Student: The target is nucleoid-associated protein HA039_15255 from Streptomyces liangshanensis.

Target sequence: MSQLLQQAQQMQAGLLAAQRELTELAIEGSAGGGAVRVTVDGALQLKHVFIAPEAADPNDTEHLARLILTATENARASARETATSALLPAIADTLTHGIRQHLDPRHPNAAQRPRPTPE

Starting nanobody, numbered sequentially: QVQLVESGGGVVQTGDSLMLSCTVSGHTSNIYAMGWFRQTPRKQREFVAAILVSNGNKIYGNSVKGRFTVSRDNAKNMVYLRMNSLKPEDTAVYFCAVLLDRSGAPIEADGYDYWGQGTQVTVSS

In silico complex, binder last:
């Protein structure tokens, strides 16, 4: 019983550490050849917007709005990919460690057996 | 194969700026990300910054965000790390690295396929 609780606490600690690491990243996307740059963290929170003076035309604010949206989506796409790449190994490592320590015969896994169909 | 050569390291004082360069040669057509890592004795390599080749997006670690800038010169196959407002804590061997495949995360050293030899940066107080 105390071993089970200890394993669950280790799983939770590993996931929280990975999430904390993600919120500390800065991911920058851009548009307009770098004239607009948007920074998000790994949790997709908007942190900073840079607009070069040449992108800020008061007679065409729709273009600037499109550049901000494009740069934001570019940053968020990279942030989502980075978060997935960082969290999947942490989740897999945590689950693998927990499963090995819980060698439970009530949950046999046929997918782990050798397959009989050689090609 | 991909070969990487870093340059630009040296001894500077707190508050100084320094720019590191990395020349990337060989089979460069499949590069997903170019990254900078740093290492002090007795510690694992720390992620510093990366640039994603397909879209130019940049990723910065917490300890350097706002102070360091990564950039790339496609024509010369070079990647740069501009380091501003340097602190003694930035003292390390800096490595340039290349990630060919999305199988690894750009922030994780273990996924990177090719590494340079490293260049020493020392920041005096």
């Amino acid at each position: 019983m105390s071993q089970l609780l200890q394993q669950a606490q280790q799983m939770q600690a590993g996931l929280l550490a990975a999430q904390r690491e993600l919120t500390e990243l800065a991911i920058e996307g851009s548009a307009g050849g770098g004239a607009v740059r948007v920074t998000v963290d790994g949790a997709l929170q908007l942190k900073h917007v840079f607009i070069a003076p040449e992108a800020a035309d008061p007679n065409d604010t729709e273009h600037l709005a499109r550049l901000i949206l494009t740069a934001t989506e570019n940053a968020r796409a990279s942030a989502r990919e980075t978060a997935t790449s960082a969290l999947l190994p942490a989740i897999a490592d945590t689950l693998t460690h927990g499963i090995r320590q819980h060698l439970d015969p009530r949950h046999p896994n046929a997918a782990q057996r050798p397959r009989p169909t050689p090609e | 194969q991909v070969q990487l050569v870093e340059s630009g390291g040296g001894v500077v004082q707190t508050g100084d700026s320094l720019m590191l360069s990395c020349t990337v040669s060989g089979h460069t057509s499949n590069i997903y990300a170019m990254g900078w890592f740093r290492q002090t004795p007795r510690k694992q390599r720390e992620f510093v910054a990366a640039i994603l080749v397909s879209n130019g997006n940049k990723i910065y670690g917490n300890s350097v965000k706002g102070r360091f800038t990564v950039s790339r010169d496609n024509a010369k196959n070079m990647v740069y790390l501009r380091m501003n407002s340097l602190k003694p804590e930035d003292t390390a061997v800096y490595f340039c690295a290349v990630l060919l495949d999305r199988s690894g995360a750009p922030i994780e050293a273990d996924g990177y396929d090719y590494w340079g030899q490293g260049t020493q940066v020392t920041v005096s107080s």

Tutor: Every structure and outcome here is a computational prediction, and none comes from an assay.

Student: In the first round, does the nanobody's I107->L variant retain, exceed or fall short of the starting design's binding?

Tutor: It is predicted to fall far short. I107, in CDR3, rests against the target's L25 and T82, whereas the leucine variant has no reliable docking position. Leucine is just as hydrophobic but branches farther from the backbone, so shape may matter here. We keep isoleucine.

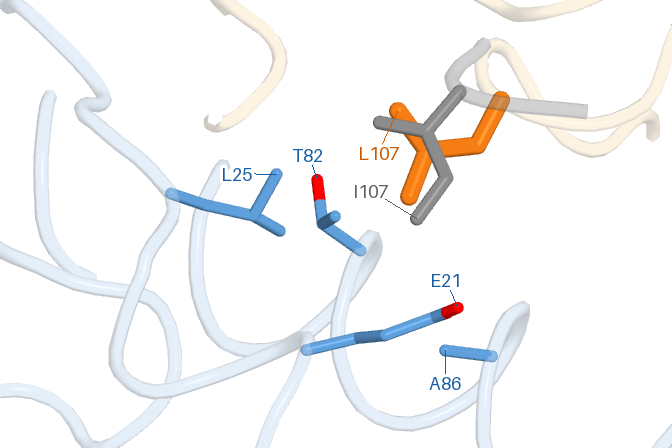
I107->L near the target's E21, L25, T82 and A86, with the old side chain gray, the new one orange and target residues blue. Dashes in these pictures mark polar contacts in a single prediction; the discussion ignores those that don't recur across predictions.

Student: What happens to binding when the binder carries N55->D?

Tutor: It probably deteriorates sharply. N55, in CDR2, hydrogen bonds to the target's S78, and with aspartate the complex becomes uncertain. Aspartate cannot donate a hydrogen bond as the amide can, and its negative charge may be unwelcome on a target rich in glutamate. N55 stays.

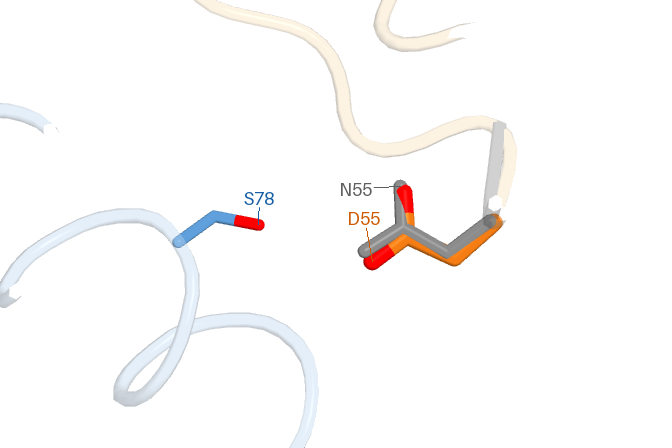
N55->D laid onto the earlier design's pose, with the target's S78.

Student: What's the likely effect of I107->F?

Tutor: Likely a gain in binding. Phenylalanine keeps isoleucine's contacts with the target's L25 and T82 and also reaches E21, L22 and A86. The broad ring seems to cover this largely nonpolar helical patch more fully. Elsewhere, the binder's N62 gains a backbone hydrogen bond with the target's E24. This becomes the best design so far.

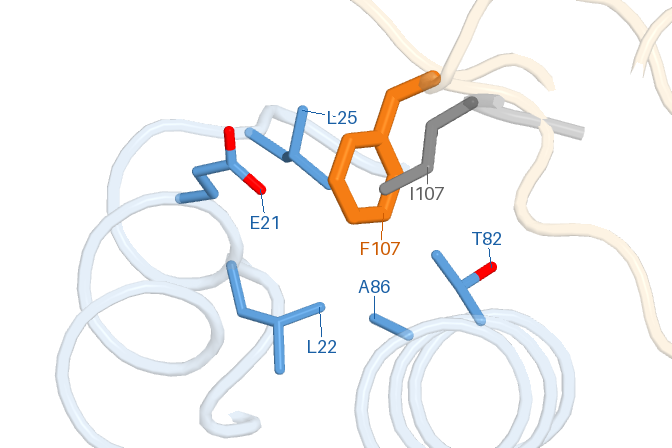
I107->F among the target's E21, L22, L25, T82 and A86.

Student: What is the net effect of giving that design I59->V?

Tutor: A net loss in predicted binding, so I59 stays. This CDR2 residue lies against the target's L25 and I27, and valine touches the same partners. The contacts alone don't explain the loss, though a side chain one carbon smaller may fit less snugly.

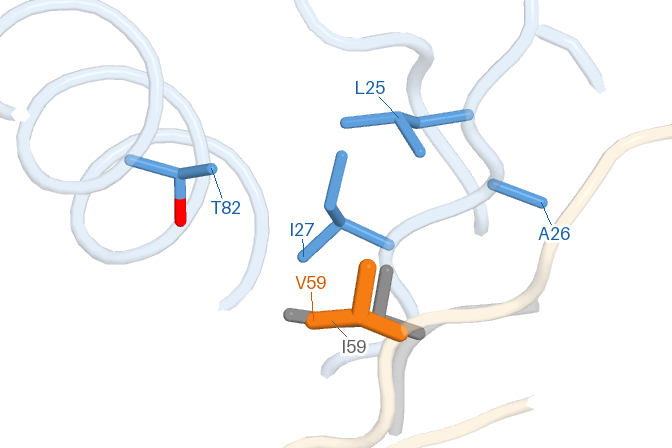
I59->V with the target's L25, A26, I27 and T82.

Student: Does binding rise after P106->N?

Tutor: No, it is expected to fall steeply. P106 only grazes the target's T82, yet the asparagine variant cannot be placed with confidence. Proline restricts the backbone, so it may hold CDR3 in a shape that presents the neighbouring F107. We keep proline.

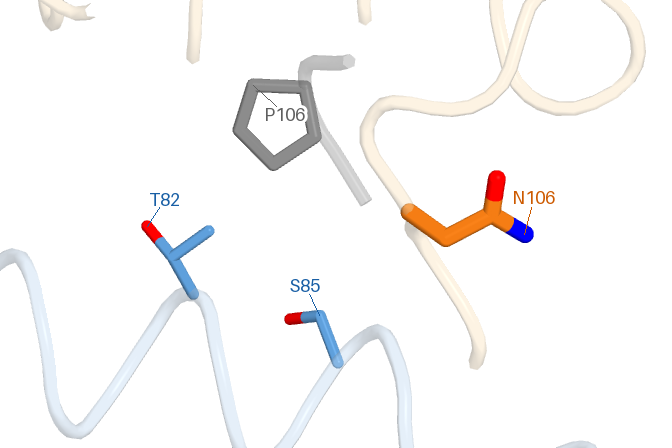
P106->N laid onto the earlier design's pose, with the target's T82 and S85.

Student: Does N57->F compromise recognition of the target?

Tutor: Yes, severely, according to the prediction. N57, in CDR2, hydrogen bonds to the target's S78 and the backbone of N74, and leans on E28 and S78. With phenylalanine, no dependable complex emerges. Its ring cannot make those bonds and may be too bulky, so N57 remains.

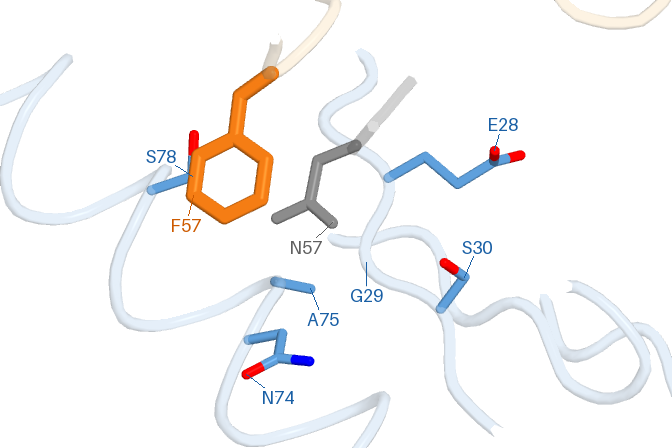
N57->F with the target's E28, G29, S30, N74, A75 and S78.

Student: How does F107->G compare with the best design so far?

Tutor: Its predicted binding falls far short, with no trustworthy arrangement on the target. Glycine removes the ring that covers the target's patch around L22, L25 and T82, and may also loosen the loop. F107 stays.

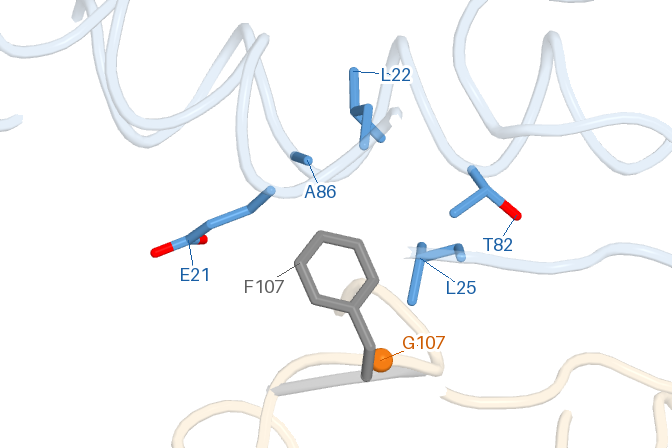
F107->G among the target's E21, L22, L25, T82 and A86.

Student: What happens to binding with K58->D?

Tutor: It probably deteriorates badly, and the docking becomes uncertain. K58, in CDR2, makes a backbone-to-backbone hydrogen bond with the target's E28. Aspartate could in principle do that too, but it replaces a positive charge with a negative one near a glutamate, so repulsion is a plausible cause. We keep lysine.

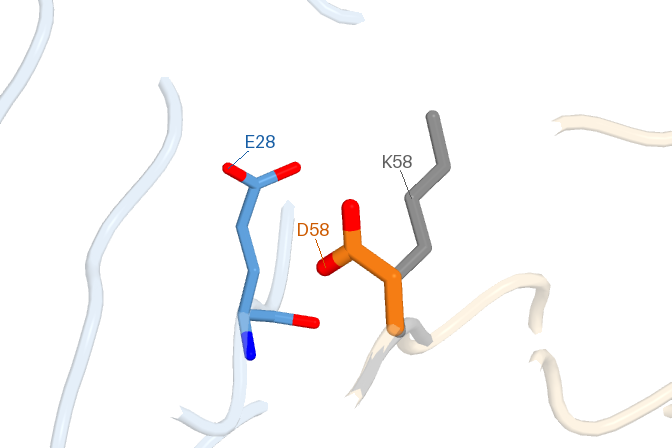
K58->D laid onto the earlier design's pose, with the target's E28.

Student: What's the likely effect of R102->N?

Tutor: Likely no real change in binding. R102, in CDR3, forms a salt bridge with the target's E81, and its backbone hydrogen bonds to S85. Asparagine replaces these with a hydrogen bond to E81, which suggests a neutral polar partner is enough. With nothing gained, R102 stays.

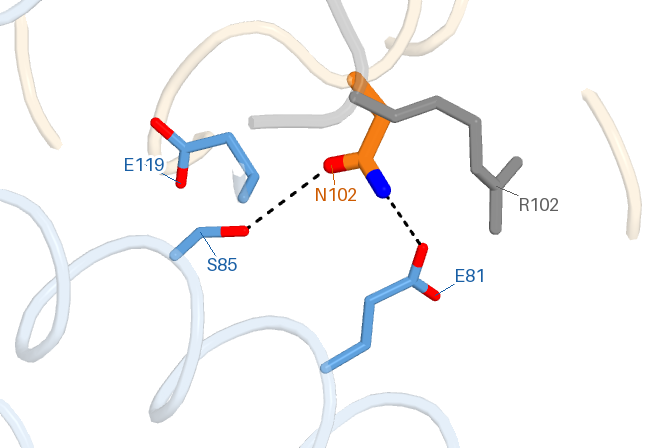
R102->N with the target's E81, S85 and E119.

Student: What is the net effect of E108->Q?

Tutor: A net gain in predicted binding. E108, in CDR3, puts a negative charge close to the target's E21. Glutamine is similar in size but neutral, and only brushes E21 and A86, so the benefit probably comes from relieving repulsion. The best design so far now carries F107 and Q108.

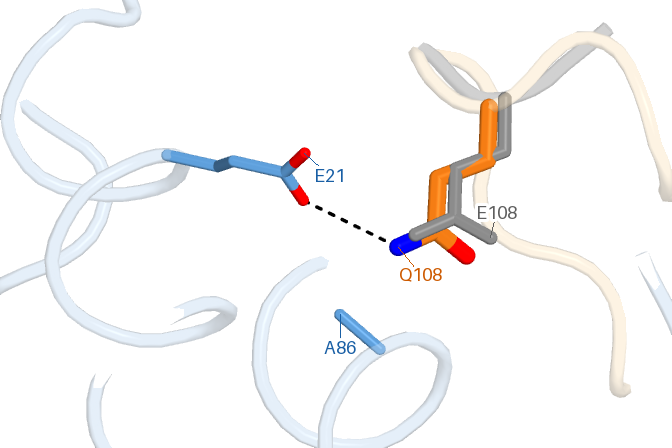
E108->Q with the target's E21 and A86.

Student: Does binding rise after A105->Y?

Tutor: No, the prediction is a large fall. A105, in CDR3, nestles against the target's S85 and A86, while the tyrosine variant finds no convincing fit. The loop probably runs too close to the helix to admit a large ring. Alanine stays.

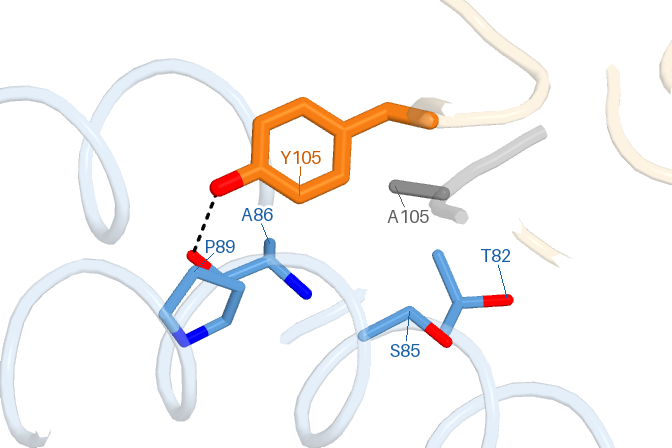
A105->Y with the target's T82, S85, A86 and P89.

Student: Does N57->H compromise recognition?

Tutor: Yes, predicted recognition suffers greatly, and the binder's placement is again unreliable. Unlike phenylalanine, histidine can hydrogen bond, so polarity alone seems insufficient. Both rings may lack the compact geometry that lets asparagine reach the target's S78 and N74 backbone together. We keep N57.

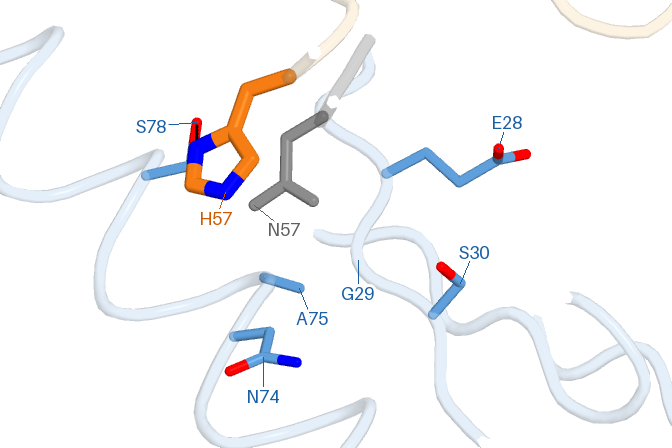
N57->H with the target's E28, G29, S30, N74, A75 and S78.

Student: Does G111->R retain, exceed or fall short of the binding of the best design so far?

Tutor: It is predicted to retain it. G111, in CDR3, has no consistent contact with the target, and arginine merely skims P89. The position seems peripheral enough to accept a long, charged side chain without benefiting. Glycine stays.

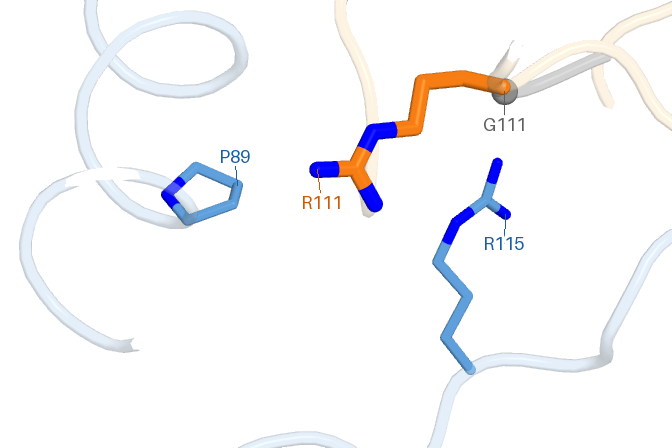
G111->R with the target's P89 and R115.

Student: What happens to binding with F107->Q?

Tutor: It probably deteriorates greatly. Glutamine still meets the target's L25 but gives up E21, L22, T82 and A86, and the binder's R102 loses its backbone hydrogen bond to S85. Taken with leucine and glycine, this suggests the site needs nonpolar bulk of a suitable shape. F107 remains.

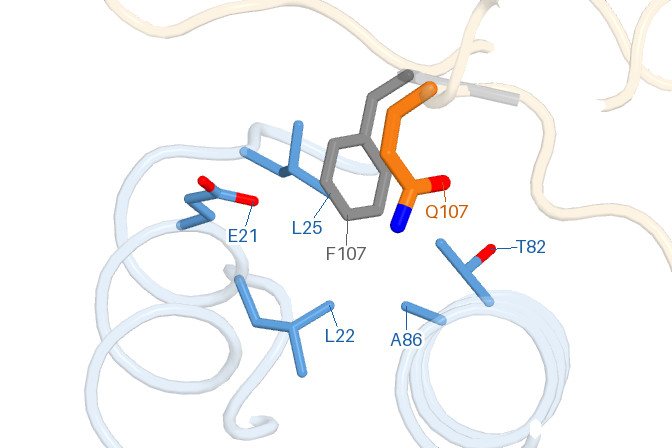
F107->Q among the target's E21, L22, L25, T82 and A86.

Student: What's the likely effect of L52->W?

Tutor: Likely a gain in binding, and the swap is kept. L52, in CDR2, hardly reaches the target's S78, whereas tryptophan settles against both I27 and S78, apparently filling space between strand and helix. The binder's S103 also gains a backbone hydrogen bond to S85. In exchange, N55 loses its hydrogen bond to the target's S78, N57 no longer presses against that serine, and N62 loses its backbone bond with E24.

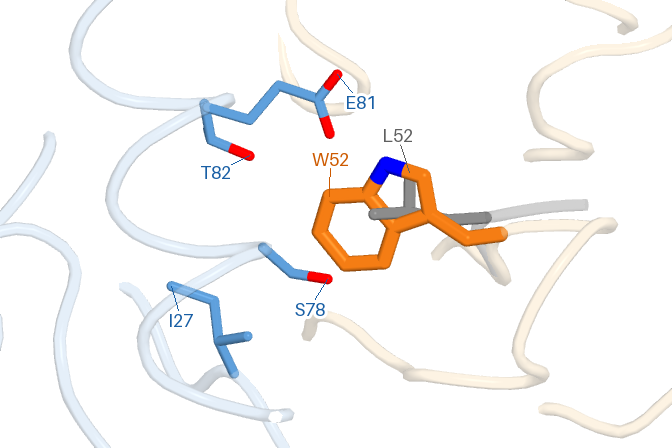
L52->W with the target's I27, S78, E81 and T82.

Student: Which design is best overall?

Tutor: The one carrying L52->W/I107->F/E108->Q. It is predicted to bind far better than the start, with a confidently modelled interface.

Final sequence: QVQLVESGGGVVQTGDSLMLSCTVSGHTSNIYAMGWFRQTPRKQREFVAAIWVSNGNKIYGNSVKGRFTVSRDNAKNMVYLRMNSLKPEDTAVYFCAVLLDRSGAPFQADGYDYWGQGTQVTVSS

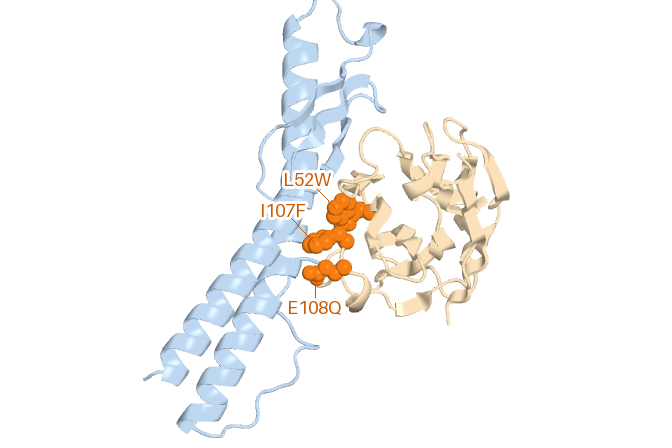
The whole final complex, with the target pale blue, the binder pale orange and side chains that differ from the start as orange spheres.

Student: So what does this target want from a binder?

Tutor: The predictions favor aromatic side chains where there is room for them: F107 over the target's E21, L22, L25, T82 and A86, and W52 against I27 and S78. Between them, isoleucine is preferred to valine at binder position 59, covering the target's L25 and I27.

They also favor a precise polar fit. The binder's N57 bonds to the target's N74 and S78, its K58 and Y60 pair backbone to backbone with the strand at E28 and A26, and its Y32 bonds to E81. In CDR3, they favor a small residue at 105, proline at 106 and neutral glutamine at 108, while 102 and 111 tolerate the alternatives tried.

They argue against acidic side chains at binder positions 55, 58 and 108, rings at 57 and 105, and leucine, glycine or glutamine at 107.